# Nanobody mutations against a bacterial WYL domain-containing protein

## The starting design

The starting design was a 113-residue nanobody (VHH) directed at a bacterial WYL domain-containing protein.

Target: MVHLKVRFNRRAAFRVYDELNTNITEDEDGNLYTEIEIPNDYNLYNYVFFFGDLVEVLEPEEIRIKIKKMINKIAQKYIT

Starting nanobody: DVQLVESGGGLVQPGGSLRLSCAASESISGIVFLAWYRQGPGEQRELVAVITAHGYGEYADSVKGRFTISRDNAKNMVYLLMSNLRPEDTAVYYCNRAKDAPWGQGTQVTVSS

The predicted pose of the binder on its target:
Amino acid sequence: MVHLKVRFNRRAAFRVYDELNTNITEDEDGNLYTEIEIPNDYNLYNYVFFFGDLVEVLEPEEIRIKIKKMINKIAQKYIT
Amino acid sequence: DVQLVESGGGLVQPGGSLRLSCAASESISGIVFLAWYRQGPGEQRELVAVITAHGYGEYADSVKGRFTISRDNAKNMVYLLMSNLRPEDTAVYYCNRAKDAPWGQGTQVTVSS
């Protein structure tokens, strides 16, 4: 299990509301913040990539680094 | 615990419009999410629209472009403006702050020719 601190774009509000039953806070720009306990396996990355660019993992840094590596590998497939 | 009371339902023809109201017993200004749900005959309750504390509304695909959620924190009111209504919008409509919070009695919307 890893403890994530995440930020969602306001456009994700419907799905965040529908799927998350946790304490959620909103900043002045409409960004939605929460903390999630999730296994540190492929389910974590499936969760993140399902939201696309509407979610950012803020902590921990080791997970941010893994996501960055995965995004770079995906981007390589679309470079001509 | 905040009490939410729905009103404004009624009988309307296809293509018509209604505005539903949700009156809160306490200040809603600190509530991050407020939402409208609906439940049709023999169906499960479904999320229709959600609005954030800063007024950003998001919708189910089935109602996008036809429904508008809004909130008036000064009046402790949440609204659902429904336009271009269809028979499949017939349901009891509920407002709530969380899906595990107590439900009100709802307000019936019937769309019939």
């Amino acid at each position: 299990m890893v403890h994530l601190k995440v930020r969602f774009n306001r456009r994700a509000a419907f799905r965040v509301y529908d799927e998350l039953n946790t304490n959620i806070t909103e900043d002045e720009d409409g960004n939605l913040y929460t903390e999630i306990e999730i296994p540190n396996d492929y389910n974590l990355y499936n969760y993140v990539f399902f939201f696309g660019d509407l979610v950012e993992v803020l902590e921990p840094e080791e997970i941010r680094i893994k996501i960055k590596k995965m995004i770079n590998k995906i981007a390589q497939k679309y470079i001509t | 615990d905040v009490q939410l009371v729905e009103s404004g339902g009624g009988l309307v023809q296809p293509g018509g419009s209604l505005r539903l109201s949700c009156a809160a017993s306490e200040s809603i200004s600190g509530i991050v999410f407020l939402a409208w749900y609906r439940q049709g005959p023999g169906e499960q309750r479904e999320l229709v629209a959600v609005i954030t504390a800063h007024g950003y509304g998001e919708y189910a695909d089935s109602v996008k472009g036809r429904f508008t959620i809004s909130r008036d924190n000064a009046k402790n009111m949440v609204y659902l403006l429904m336009s271009n209504l269809r028979p499949e919008d017939t349901a009891v409509y509920y407002c709530n702050r969380a899906k595990d919070a107590p439900w009100g009695q709802g307000t019936q919307v019937t769309v019939s020719s």

Positions are numbered sequentially along each chain, not by an antibody scheme. All structures and binding changes here were computed, and none was observed experimentally.

The nanobody sat across a target helix carrying A13, F14, Y17 and D18, and over the neighbouring strands and loops. Binder F33 and A35 in CDR1, Y37 and L47 in the framework, and V50 in CDR2 surrounded target Y17. In CDR2, T52, A53 and H54 hydrogen-bonded to target E26, while Y56 and E58 lay near target R10 and R11. From CDR3, A98 and K99 reached target Y17 and D18.

Each trial mutated the reference, meaning the best design so far, and was compared with it.

## The CDR1 contact and the end of CDR2

Trial 1 combined F33->A with Y56->I, and the predicted effect was strongly negative. Binder F33 had rested against target Y17, I24 and L32, and binder Y56 against target R10, D29 and G30. The variant could not be placed reliably. Losing an aromatic ring at either position could have been responsible.

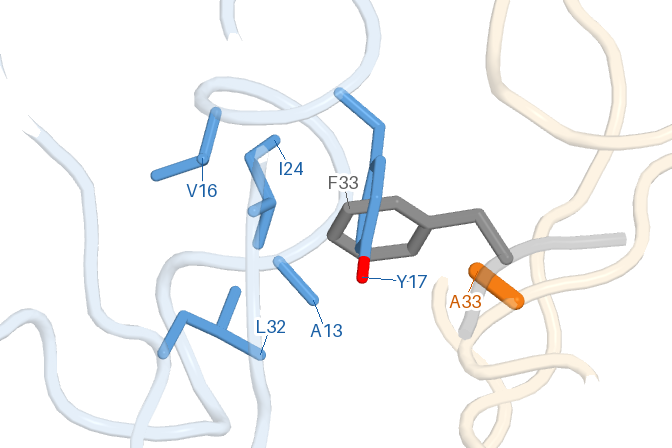
F33->A beside target A13, V16, Y17, I24 and L32, with the old side chain gray, the new one orange and target residues blue. Each close-up shows one of several predicted models, with close polar atoms joined by dashes; the description keeps to bonds found in a majority of the models.

Trial 2, F33->Y with Y56->M, gave a poorer predicted binder, again with no dependable pose. Tyrosine added a hydroxyl to a ring that had faced hydrophobic target residues, and methionine replaced the other ring with a flexible chain. Their effects could not be separated.

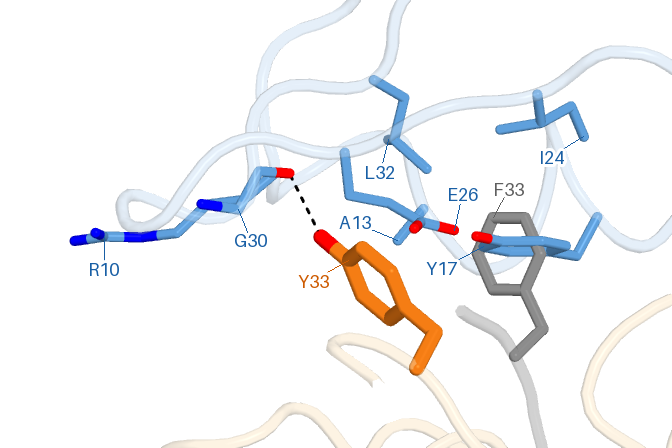
F33->Y with target Y17, I24, E26 and L32.

In trial 3, F33->H alone was far inferior by the score, and its placement was uncertain. Histidine is aromatic, but smaller and more polar than phenylalanine, so it probably suited the greasy patch of target Y17, I24 and L32 poorly.

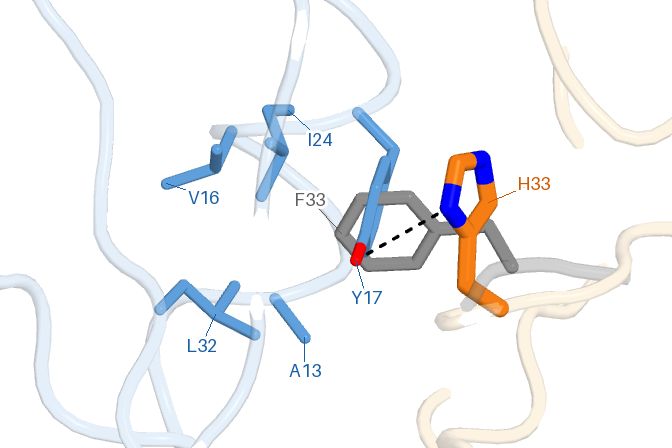
F33->H with target Y17, I24 and L32.

Trial 4 paired Y56->F with E58->D and was predicted to bind more tightly. Binder F56 lay against target R10 and R11, leaving D29 and G30. Binder E58 had touched target R11, A13 and F14, whereas the shorter D58 kept F14 and hydrogen-bonded to its backbone. Binder F33 also gained target V16, and binder H54 bonded to the backbone of target E28. An acid suits the exposed backbone NH groups near the start of a helix, though either mutation may have supplied the gain. Both entered the reference.

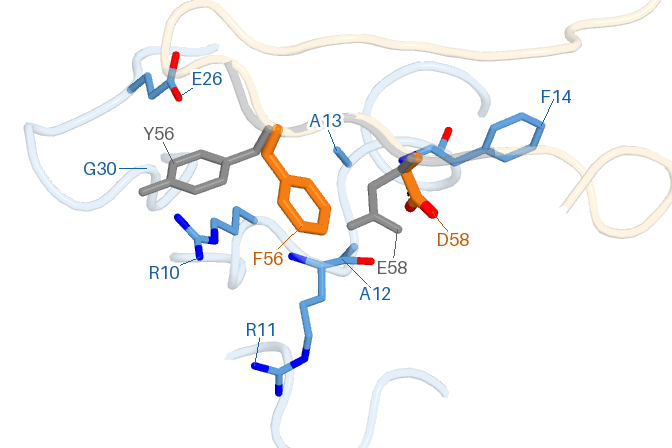
E58->D and Y56->F with target R10, R11, A13 and F14.

## CDR3 and the helix face

Trial 5 tested D100->N, which was predicted to be harmless but no improvement. Binder D100 had only grazed target N21, and asparagine made no lasting contact, so the charge there seemed to matter little. The reference kept D100.

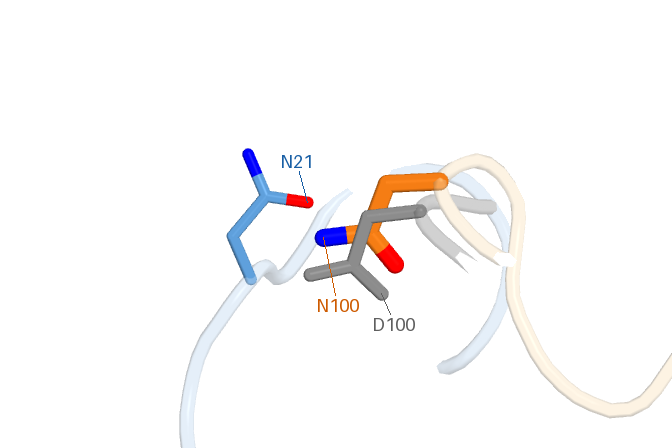
D100->N near target N21.

With F33->W and A98->N, trial 6 was predicted to bind more weakly. Binder W33 met the same target residues as phenylalanine: A13, V16, Y17, I24 and L32. Binder N98 preserved the backbone hydrogen bond to target Y17, and binder R97 added another. These contacts did not explain the loss, which could have come from either larger side chain.

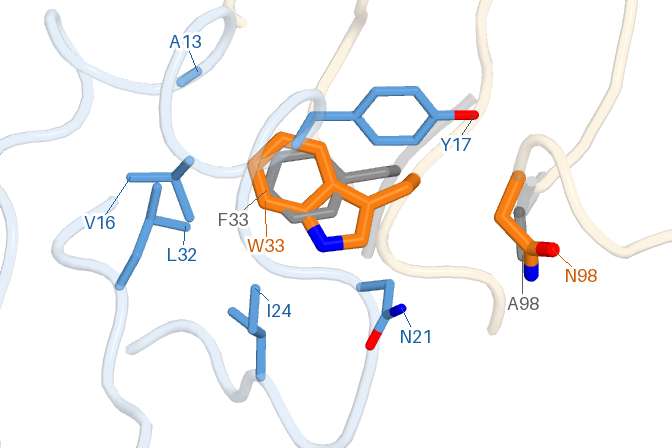
F33->W and A98->N with target V16, Y17, N21, I24 and L32.

## CDR2 and the charged target loops

The predicted effect of F56->E in trial 7 was strongly negative. The binder's phenylalanine had covered target R10 and R11. Glutamate formed a salt bridge with R10 but lost R11, and binder F33 lost target V16. An exposed ion pair, which competes with water, apparently could not replace a flat ring lying along two arginine side chains.

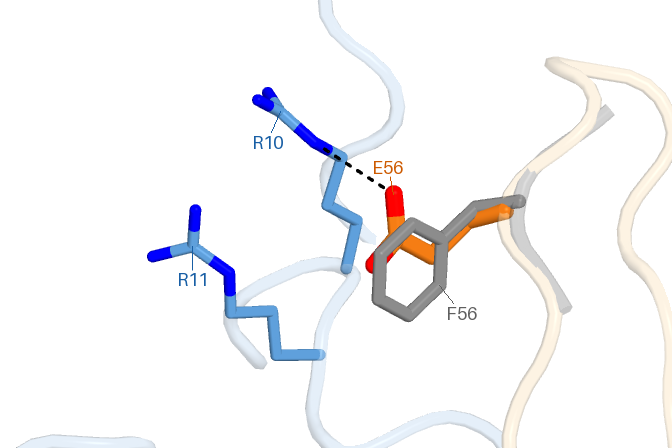
F56->E with target R10 and R11.

Trial 8 introduced H54->R, which was superior by the score and was carried forward. Like histidine, the binder's arginine lay against target E26 and E28 and made a backbone hydrogen bond to E26. Its other hydrogen bond went to the backbone of target D27 instead of E28. A long, positive side chain plausibly complemented this acidic stretch, although no salt bridge appeared.

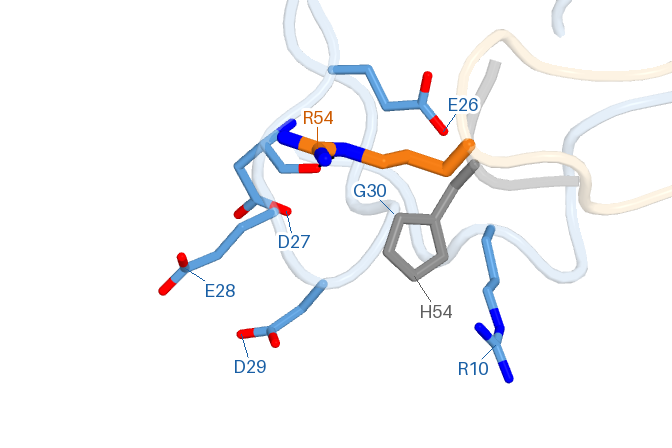
H54->R with target E26, D27 and E28.

F56->T, in trial 9, was predicted to be harmful. Binder T56 still touched target R10 but no longer R11. The short side chain presumably lacked the surface to span both.

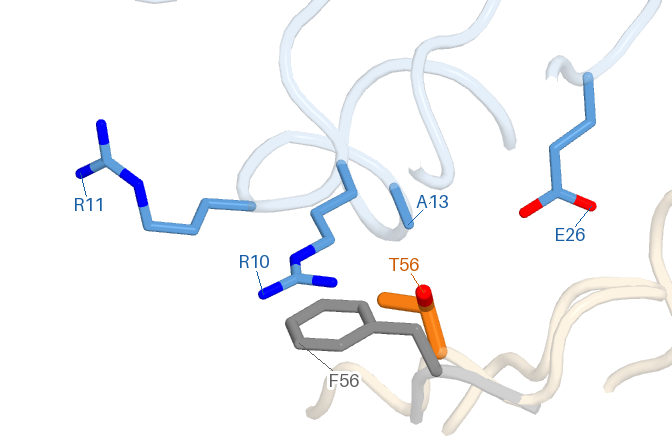
F56->T with target R10 and R11.

In trial 10, Y59->F left predicted binding essentially unchanged. Either ring at this binder position only brushed target F14, so the hydroxyl seemed dispensable. Y59 stayed in the reference.

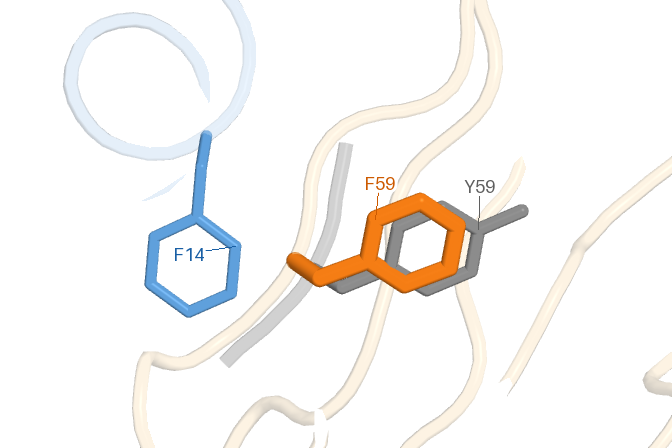
Y59->F near target F14.

Trial 11 made A53->D and produced a better predicted binder, which became the reference. Binder D53 retained the backbone hydrogen bond to target E26, while placing a negative charge near that glutamate. This would normally be unfavourable, and the contacts did not account for the gain. An effect on the shape of the CDR2 turn was one possibility.

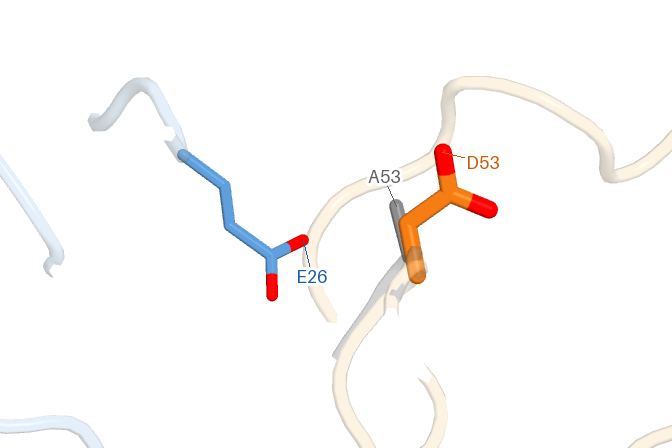
A53->D beside target E26.

Trial 12 reversed that charge with D53->R, and the result was inferior by the score. Binder R53 kept the backbone bond to target E26 and added both a salt bridge and a hydrogen bond to that residue's backbone. Binder R54 gained a bond to the backbone of target E28, while binder V32 lost target I24. Together with the previous trial, this suggested that charge pairing with E26 did not govern position 53.

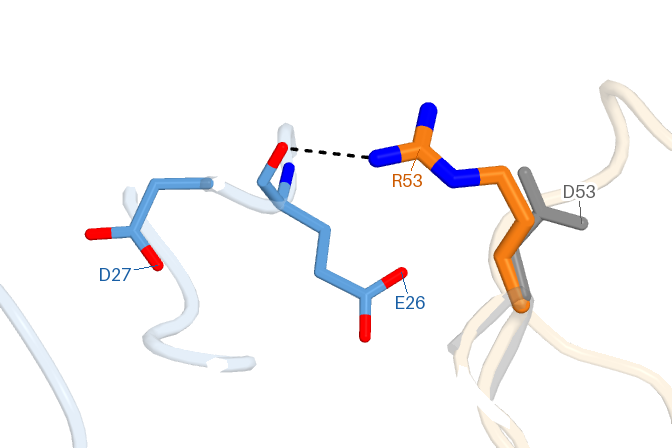
D53->R with target E26 and D27.

## Around target Y17 and F14

In trial 13, A35->D was predicted to be very harmful. Binder A35 had sat against target Y17, and the variant had no trustworthy pose. A carboxylate in this enclosed spot would probably lose its water without gaining a partner.

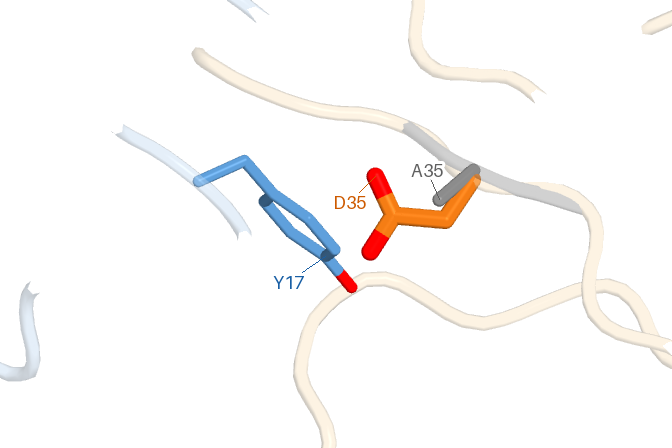
A35->D laid onto the earlier design's pose, beside target Y17.

Trial 14 joined F33->V to K99->W and gave a much poorer predicted binder that could not be positioned with confidence. Valine offered less surface for the hydrophobic patch that binder F33 had covered. Tryptophan added bulk where binder K99 had only skimmed target Y17 and D18. Neither mutation was tested alone.

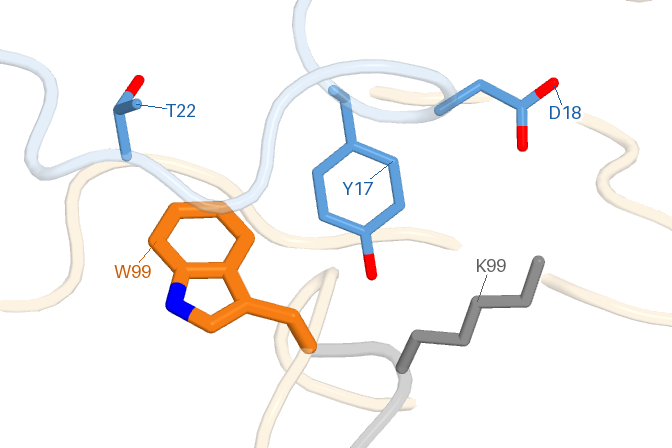
K99->W laid onto the earlier design's pose, near target Y17, D18 and T22.

D58->I, in trial 15, was predicted to bind far more weakly, and its pose was unreliable. Binder D58 had touched target F14 and hydrogen-bonded to its backbone. An isoleucine side chain cannot form that bond, which suggested that this site needed a polar partner despite the nearby ring.

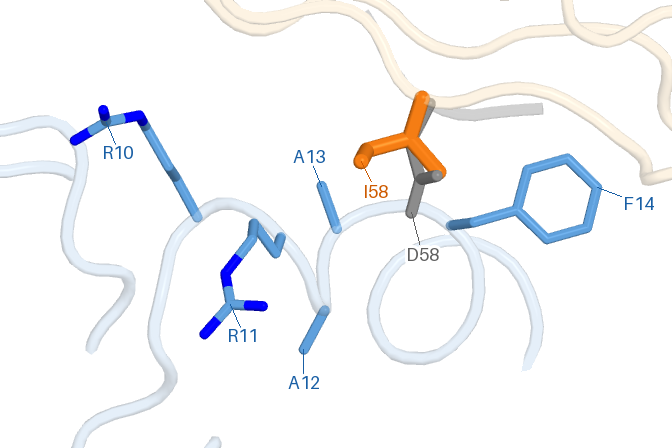
D58->I with target R11, A13 and F14.

For F33->L in trial 16, the predicted effect was negative. Binder L33 kept target Y17 and I24 but gave up A13, V16 and L32. Binder Y37 also lost its hydrogen bond to target Y17. In exchange, binder V32 met target T25 and E26, and binder N96 made a backbone bond to target Y17. Being hydrophobic was apparently not enough without the breadth of the phenyl ring.

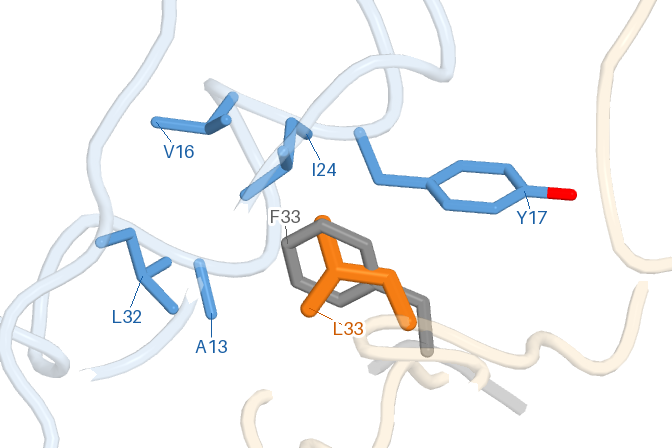
F33->L with target A13, V16, Y17, I24 and L32.

## CDR2 from position 54 to 59

Trial 17 combined R54->S with D58->H and was far inferior by the score, with no convincing placement. Serine lacked the reach and charge of binder R54 along target E26 to E28. Histidine replaced the binder acid that had bonded to the backbone of target F14. Either change, or both, could have caused the drop.

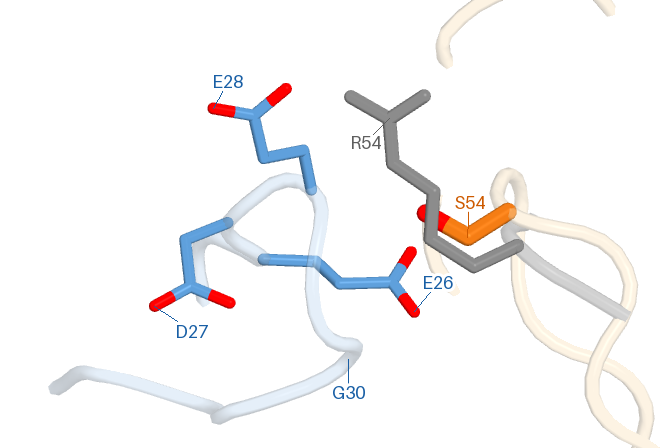
R54->S with target E26, D27 and E28.

Trial 18 tried F56->V, which was predicted to bind more weakly. Like threonine and glutamate, binder V56 held target R10 and lost R11. Binder T52 came to rest against target E26, and binder D53 was no longer close to that charge. The shared loss of R11 again pointed to the value of a broad ring.

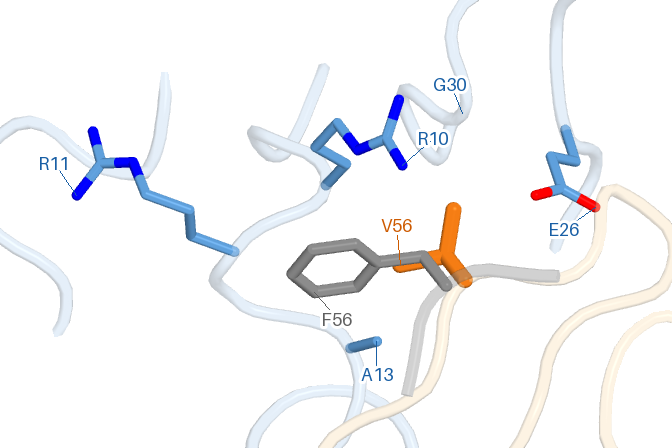
F56->V with target R10, R11 and E26.

In trial 19, Y59->G was predicted to be harmful. Contact with target F14 was marginal before and after, but the neighbours shifted. Binder F56 traded target R11 for D29 and G30, binder T52 settled against target E26, and the charge of binder D53 no longer lay near it. The ring at position 59 may have supported CDR2, a role that phenylalanine could fill and glycine could not.

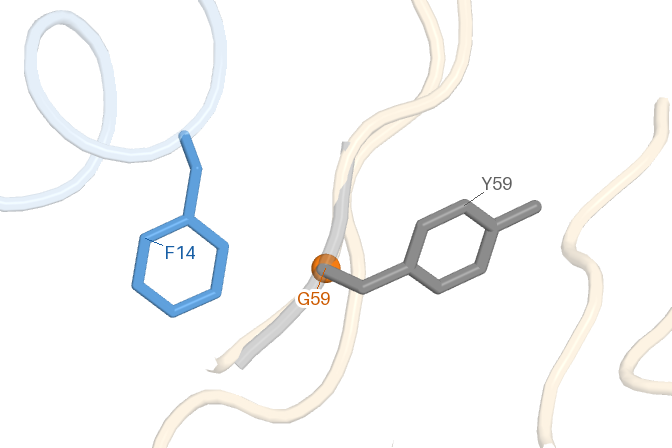
Y59->G near target F14.

## The resulting complex

The best design was the reference from trial 11, carrying A53->D, H54->R, Y56->F and E58->D, all in CDR2. It was a far better predicted binder than the starting design, and its modelled interface was of moderate confidence.

Final nanobody: DVQLVESGGGLVQPGGSLRLSCAASESISGIVFLAWYRQGPGEQRELVAVITDRGFGDYADSVKGRFTISRDNAKNMVYLLMSNLRPEDTAVYYCNRAKDAPWGQGTQVTVSS

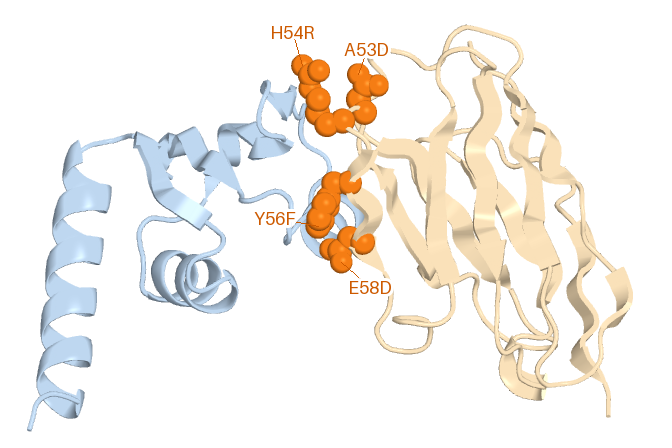
The whole final complex, with the target pale blue, the binder pale orange and the side chains that differ from the start as orange spheres.

## What the target wants from a binder

The predictions favoured a hydrophobic centre built around target Y17. Binder F33 covered target A13, V16, Y17, I24 and L32, and every variant that replaced it fared worse, although only histidine and leucine were tested alone. Small, uncharged A35 suited the space beside target Y17. Binder Y37, L47, V50 and A60 completed the contact with the helix but were never varied.

Around that centre, the predictions favoured phenylalanine at binder position 56 across target R10 and R11, aspartate at 58 against the backbone of target F14, and arginine at 54 along target E26 to E28. Aspartate was preferred at 53 for reasons that remained unclear. Position 59 accepted either aromatic ring tried, and position 100 tolerated losing its charge.

The changes to avoid were a smaller or more polar residue at 33, an acid at 35, a non-aromatic residue at 56, a hydrophobic replacement at 58 and glycine at 59. Added salt bridges were a poor guide, since those at 53 and 56 both came with weaker predicted binding.